Side-chain changes in a minibinder against a pyridoxamine 5'-phosphate oxidase family protein

A phenylalanine on a target helix, flanked by histidine, leucine and valine, marks the site considered here, which extends onto neighboring strands. The target is a pyridoxamine 5'-phosphate oxidase family protein from Thermodesulfobacteriota, and the binder is a three-helix protein of 63 residues. All structures and all shifts in binding come from computation, not experiment.

Target sequence: MLETIRELLRTHDMCVLATTAGDQPHCSLMAYVCDHAARHVYMVTFRDSVKFRNLSQNPAVSLLVDTRETHGKTRRGETRALTASGVYEPLSKPVERAEVTSRLLAAHPHLEVFLQSDAAEIIAVRLTSFLLMDGLTDATFHELP

Starting binder sequence: SEEEFEEIREQIREASMAAVKAGSKDAYEELIAKLEEKAEETKSPEIAKLYRKQKNIVISLID

Predicted complex (target, then binder):
């Protein structure tokens, strides 16, 4: 079951990132890549964005990855949705930033010119729990150590 | 054709580099508007996708 969740994360490349400041939630569509263990998810944004300002106030995040595009309206009963909870943790080591940049570029070559900007910030999220909705009725919860 | 796609990718790359060089939110918003304008002008759904993919990436970066 956990390997099914990890495989879903490894085989998708877009998520909805939920951030908040105070009572105001914010959803963003994000290109992402995960590490090999699917323990961390990495994204990039600009420093002067709503999501990045929210993360400065509250590092708690939620991510949604789902198969709605694959299944469409005619296969809605087969659609899977993964809610992953996590914590924003800034990358401080240059080696880690270089490795994450390389992963992001490999998965998303279109990010190249933007990652060169001095205003680009990597969003690194340590995943803490998963809720997988598999079809309309099946739900599985996993908490990570 | 592949040659036409590569020309569009180069145009998109050049416009994106110009916005990065300017470095302001206004420059990125102008890029977003231009990419949508180009997507609306073309008759090719495949070319429109190239423009809109880049537009969505820029929106994601500044949102």
């Amino acid at each position: 079951m956990l390997e099914t969740i990890r495989e879903l994360l490894r085989t998708h490349d877009m998520c909805v990132l939920a951030t908040t400041a105070g009572d105001q939630p914010h959803c963003s569509l994000m290109a992402y890549v995960c590490d090999h263990a699917a323990r961390h998810v990495y994204m990039v944004t600009f420093r002067d964005s709503v999501k990045f300002r929210n993360l400065s106030q509250n590092p708690a995040v939620s991510l949604l990855v789902d198969t709605r595009e694959t299944h469409g309206k005619t296969r809605r009963g087969e659609t899977r949705a993964l809610t992953a909870s996590g914590v924003y943790e800034p990358l401080s080591k240059p080696v880690e930033r270089a490795e994450v940049t390389s992963r992001l570029l490999a998965a998303h070559p279109h990010l190249e010119v933007f990652l060169q900007s001095d205003a680009a910030e990597i969003i690194a999220v340590r995943l803490t729990s998963f809720l997988l909705m598999d079809g309309l009725t099946d739900a599985t919860f996993h908490e990570l150590p | 054709s592949e040659e036409e796609f590569e020309e569009i990718r180069e145009q998109i790359r050049e416009a994106s580099m110009a916005a990065v060089k300017a470095g302001s939110k206004d420059a990125y918003e102008e890029l977003i508007a231009k990419l949508e304008e180009k997507a609306e002008e073309t008759k090719s759904p495949e070319i429109a996708k190239l423009y809109r993919k880049q537009k969505n990436i820029v929106i994601s970066l500044i949102d």

In the starting model, binder helix 1 lies against target E112, V113 and F114, and helix 2 reaches target F46. Helix 3 runs from target H110 and F114 to the strand bearing V44, T45 and F46. Each mutant is made from, and compared with, the best design so far, called the reference. Initially this is the starting binder.

1. M17→R replaces a methionine in binder helix 1 that rests against target V113. Predicted binding is about the same, and the reference stands. Arginine also touches V113, probably because its aliphatic stem can substitute for methionine.

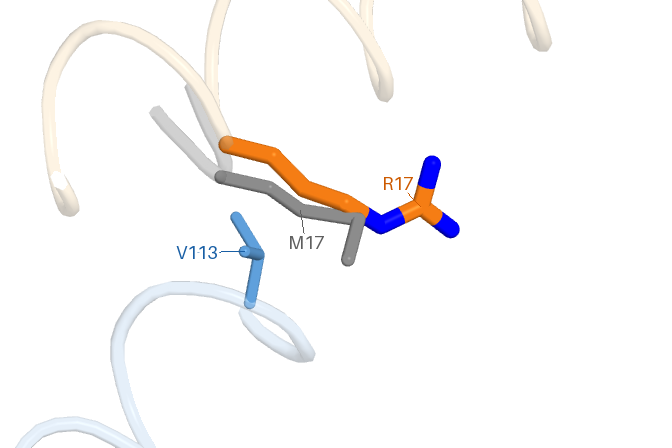
M17→R beside target V113, with the old side chain in gray, the new one in orange and the target in blue. Throughout, dashed lines are the polar contacts of just the one model drawn; some don't hold up in repeat predictions, and the text doesn't count them.

2. V20→L enlarges a helix 1 side chain that contacts target V113 and F114. The mutant is predicted to bind worse and is set aside. It cannot be placed reliably on the target, so its contacts are unknown. One possibility is that the space suits valine but crowds the longer leucine.

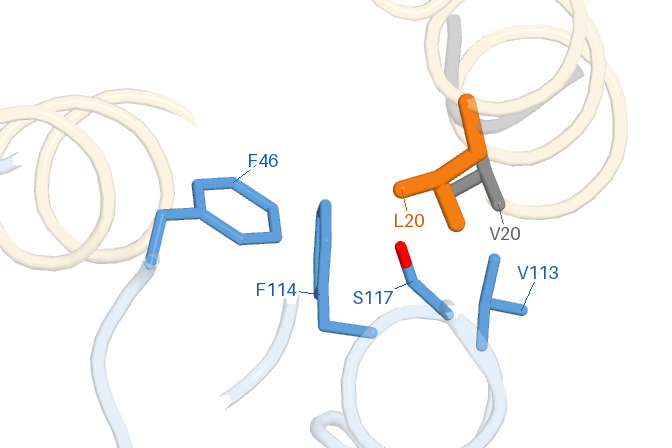
V20→L with target F46, V113, F114 and S117.

3. S16→A removes the hydroxyl from a helix 1 serine lying against target F114. The change is computed to be roughly neutral and is not kept. Alanine touches both V113 and F114 of the target, suggesting that a small side chain fits here with or without a hydroxyl.

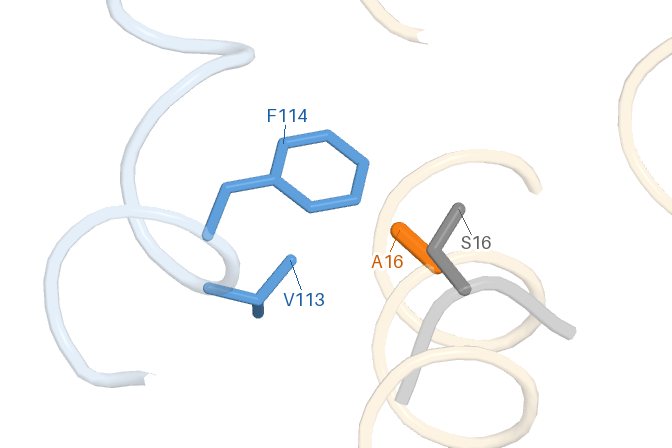
S16→A beside target V113 and F114.

4. L61→I alters a helix 3 leucine that nestles among target V44, T45, F46 and F114, with its backbone hydrogen-bonded to T45 and F46. Expected affinity hardly moves, and leucine stays. Isoleucine preserves these interactions, although binder S16 loses touch with target F114. The pocket appears to accept either branching pattern.

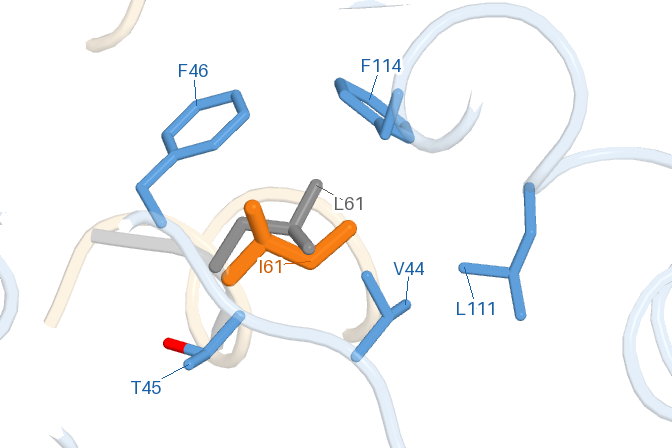
L61→I among target V44, T45, F46, L111 and F114.

5. Y28→T exchanges the helix 2 tyrosine that leans on target F46 for a small, branched residue. This is computed to be unfavorable, so tyrosine is retained. The modelled complex is too uncertain for contacts to be assigned. Threonine may be too short to replace the ring, either against the target or within the binder's own fold.

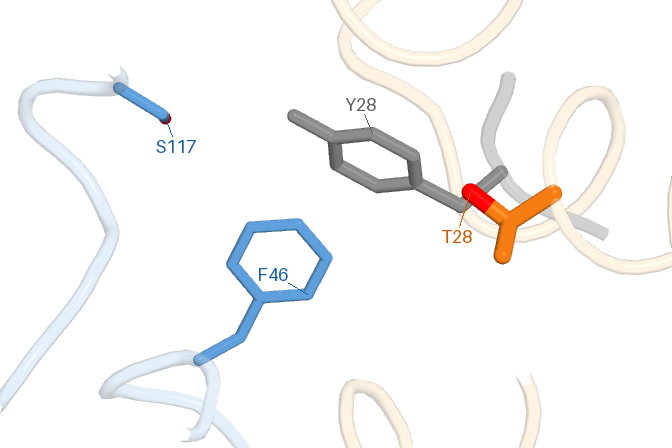
Y28→T with target F46 and S117.

6. D63→M changes the binder's terminal aspartate, which hydrogen-bonds to target H26 and S28 and, through its backbone, to V50 and K51. The mutant is predicted to bind about as well as the reference and does not replace it. Only the backbone bond to target V50 survives. The lost bonds may contribute little overall, as is common for polar groups that water can also satisfy.

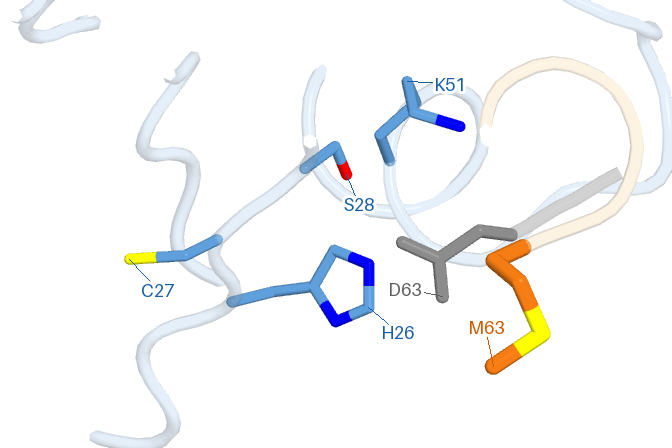
D63→M near target H26, C27, S28 and K51.

7. I12→F puts an aromatic ring in helix 1, where isoleucine makes no consistent contact with the target. The modelled interface improves greatly, and this mutant becomes the reference. Phenylalanine reaches target H110 and F114. Binder S16 also gains contact with target V113, and binder Q54 hydrogen-bonds to target H110, while binder D63 loses its bond to target H26. The ring probably fills space beside the target's aromatic side chains that isoleucine leaves empty.

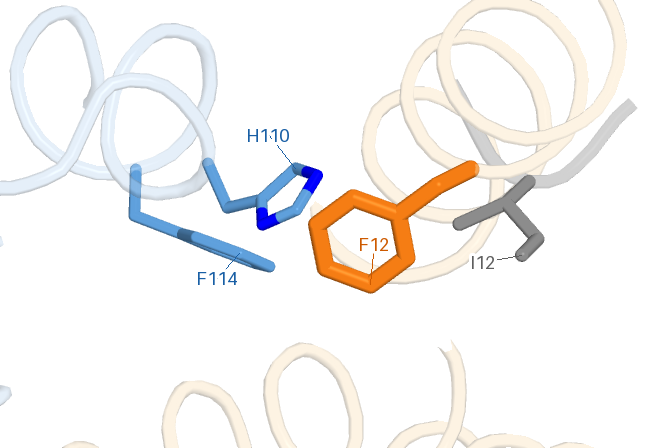
I12→F beside target H110 and F114.

8. S60→N enlarges a helix 3 serine that touches target M30 and makes a backbone hydrogen bond to target K51. The change is expected to reduce affinity sharply and is discarded. Asparagine keeps the K51 bond, contacts target L29 and hydrogen-bonds to its backbone. Elsewhere, binder K49 forms a salt bridge with target E69, and binder D63 regains target H26. However, binder Q54 loses target H110 and binder I57 loses target L111. The added bulk may displace helix 3, at a cost the new polar contacts do not repay.

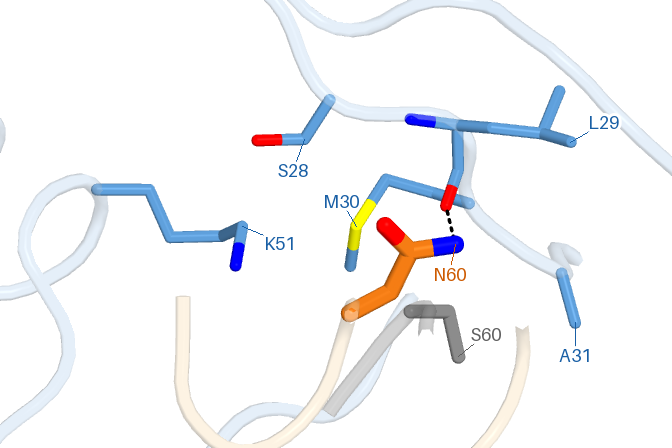
S60→N with target S28, L29, M30, A31 and K51.

9. I59→W places tryptophan at a helix 3 position with no persistent target contact. The modelled interface is essentially unchanged, as is the reference. Tryptophan finds no lasting partner either, so its large surface apparently goes unused.

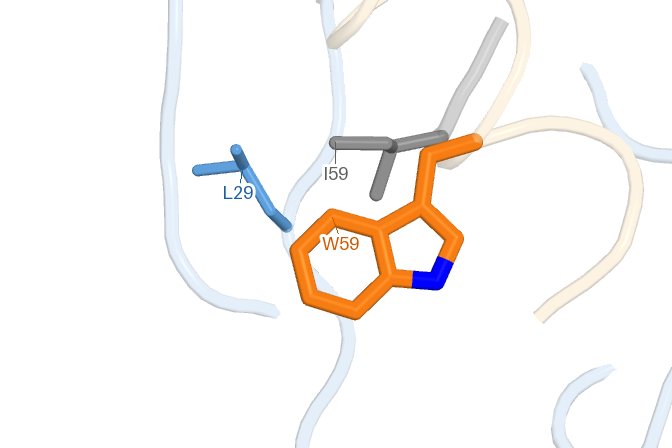
I59→W near target L29.

10. F12→V substitutes a short side chain for the binder ring that lies against target H110 and F114. The mutant is predicted to bind far worse, and phenylalanine stays. Valine makes no regular target contact. Binder S16 parts from target V113 and binder Q54 from target H110, while the bond from binder D63 to target H26 returns. This largely reverses mutant 7, supporting the inference that position 12 needs more reach than valine or isoleucine offers.

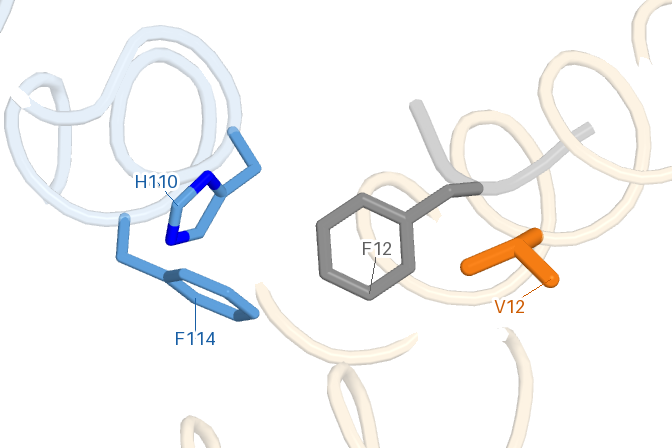
F12→V beside target H110 and F114.

11. D63→N neutralizes the binder's terminal side chain. In the reference, the aspartate touches and hydrogen-bonds to target S28, and its backbone bonds to target K51. The change is expected to enhance affinity and joins F12 in a new reference. Asparagine gives up S28 and makes backbone hydrogen bonds to target H26 and K51. Charge removal alone seems insufficient, since methionine brings no gain in the earlier background. A small, neutral polar residue may position the chain end better.

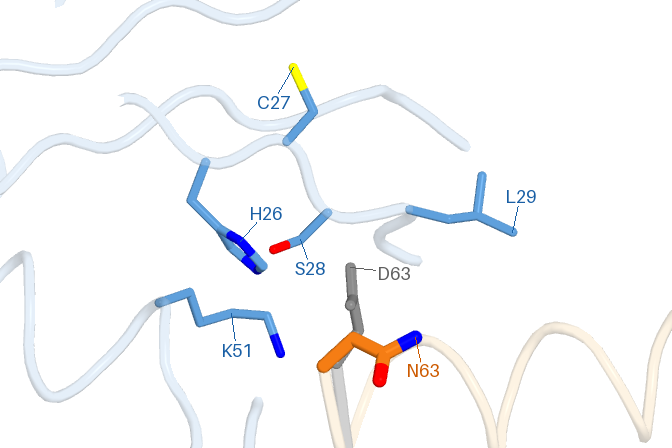
D63→N near target H26, C27, S28, L29 and K51.

12. S60→E introduces a long, acidic side chain where binder serine meets target M30 and bonds through its backbone to target K51. The modelled interface deteriorates markedly, and serine is retained. Glutamate keeps the backbone bond but touches target L29 instead of M30. Binder I57 loses target H108, binder L61 loses target L111, and binder N63 trades its bond to target K51 for one to V50. Because neutral asparagine also fares badly, size is a likelier cause than charge.

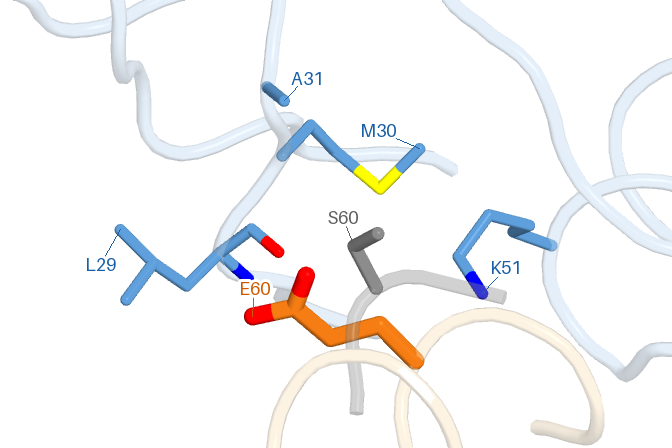
S60→E with target L29, M30, A31 and K51.

13. L61→Q puts an amide in place of the binder leucine now surrounded by target V44, T45, F46, L111 and F114. This is computed to be strongly unfavorable and is not adopted. Glutamine retains the backbone bonds to target T45 and F46 and adds a hydrogen bond to the V44 backbone, but no longer packs against T45 or L111. Given the earlier tolerance of isoleucine, the likely penalty is burial of a polar group in a hydrophobic pocket.

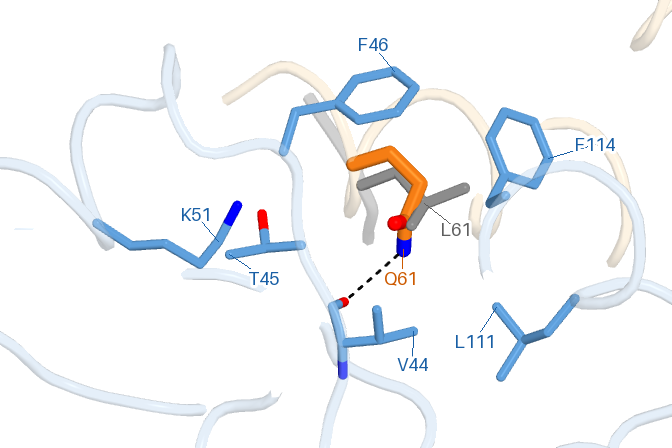
L61→Q among target V44, T45, F46, K51, L111 and F114.

14. I57→L moves the branch point of a helix 3 side chain seated against target H108, H110, L111 and F114. Much worse binding is predicted, so the reference holds. Leucine keeps H110 and L111 but misses H108 and F114, and binder L61 separates from target L111. As the two isomers are similarly hydrophobic, shape is probably what matters.

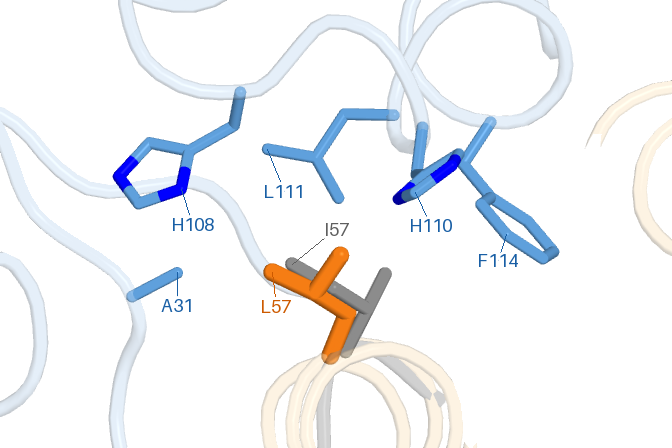
I57→L with target A31, H108, H110, L111 and F114.

15. L50→S shortens a helix 3 leucine that only grazes target H110. The change is expected to reduce affinity greatly and is dropped. Serine has no stable target contact, and the contacts of binder I57 with target H108 and binder L61 with target L111 disappear. Leucine's marginal contact does not explain so large an effect; it may instead support the helix or its neighbors.

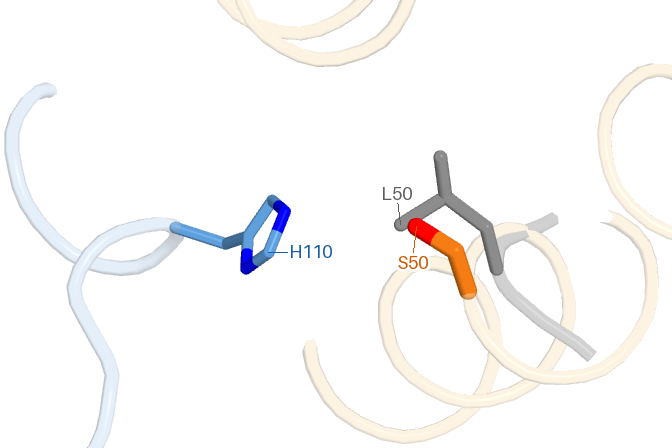
L50→S near target H110.

16. I62→D places a carboxylate at the end of helix 3, where isoleucine lies against target F46. The modelled interface deteriorates, and isoleucine stays. Aspartate only brushes target F46, S49 and K51. Proximity to the lysine apparently does not compensate for lost nonpolar contact with the ring.

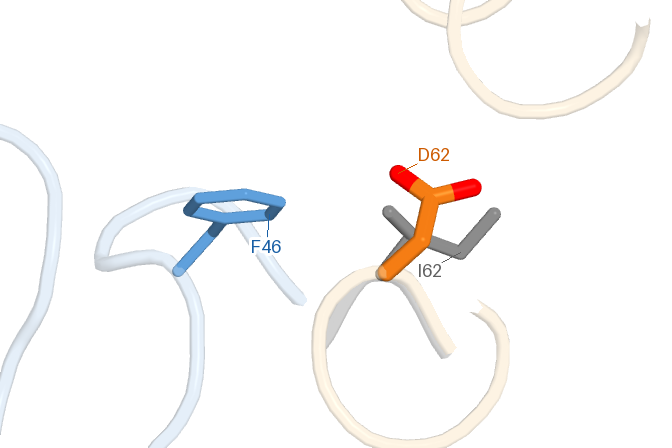
I62→D beside target F46.

17. I57→D brings a charge to the binder position that contacts target H108, H110, L111 and F114. The mutant is predicted to bind worse and is not carried forward. Aspartate touches H108 and L111 and hydrogen-bonds to H108, but loses H110 and F114. New hydrogen bonds link binder K53, S60 and I62 to target H108, A31 and K51, respectively, while binder L61 loses its packing against target T45. Both replacements of I57 forfeit contact with target F114, a plausible shared cause. The added bonds may explain why aspartate costs less than leucine.

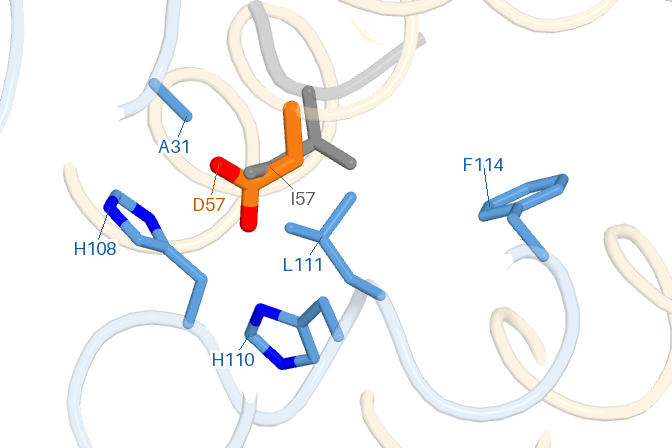
I57→D with target A31, H108, H110, L111 and F114.

18. R9→L replaces a helix 1 arginine that lies along target H110. The change is computed to be unfavorable, leaving the reference in place. Leucine still touches H110, as binder L50 now does, but binder I57 loses target H108 and binder L61 loses target L111. A small shift in the seating of helix 3 may be responsible, since the contact at position 9 itself offers no explanation.

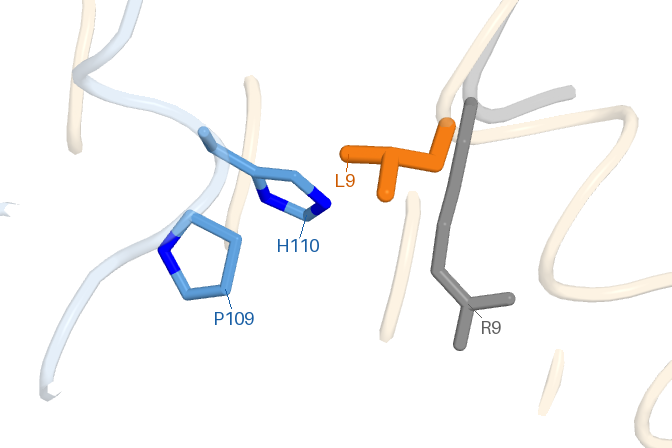
R9→L beside target P109 and H110.

The best design overall is mutant 11, which carries I12→F and D63→N. It is predicted to bind far better than the starting binder, and its interface is modelled with confidence.

Final binder sequence: SEEEFEEIREQFREASMAAVKAGSKDAYEELIAKLEEKAEETKSPEIAKLYRKQKNIVISLIN

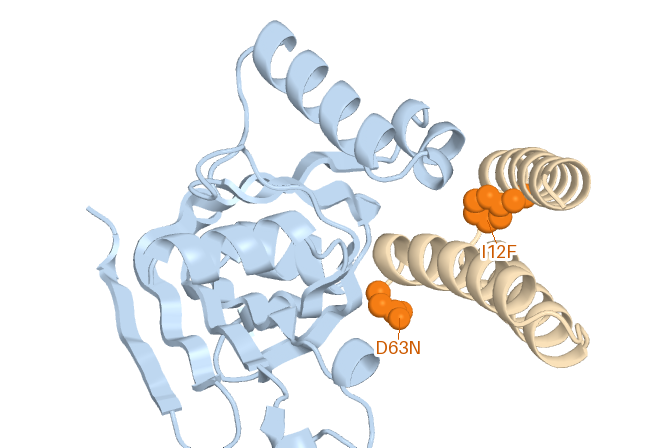
The final complex, with the target in pale blue, the binder in pale orange and the side chains changed by I12→F and D63→N as orange spheres.

The predictions favor a binder that surrounds target F114 and H110 with closely fitting, mostly nonpolar side chains and continues that surface to target F46. On the binder, this means a ring with the reach of phenylalanine at position 12, isoleucine at 57, and a branched hydrophobic residue at 61, whose backbone also bonds to the target strand. Binder Y28 and I62 cover target F46, and binder R9, V20 and L50 are each preferred to the one alternative tried. Position 60 does best as a small serine, and the terminal position as asparagine. Positions 16, 17 and 59 tolerate the changes tested.

The predictions disfavor added bulk at binder positions 20 and 60, short side chains at 12 and 28, altered branching at 57, and polar replacements at 50, 57, 61 and 62. Against this target, they favor preserving the nonpolar fit over gaining hydrogen bonds at its expense.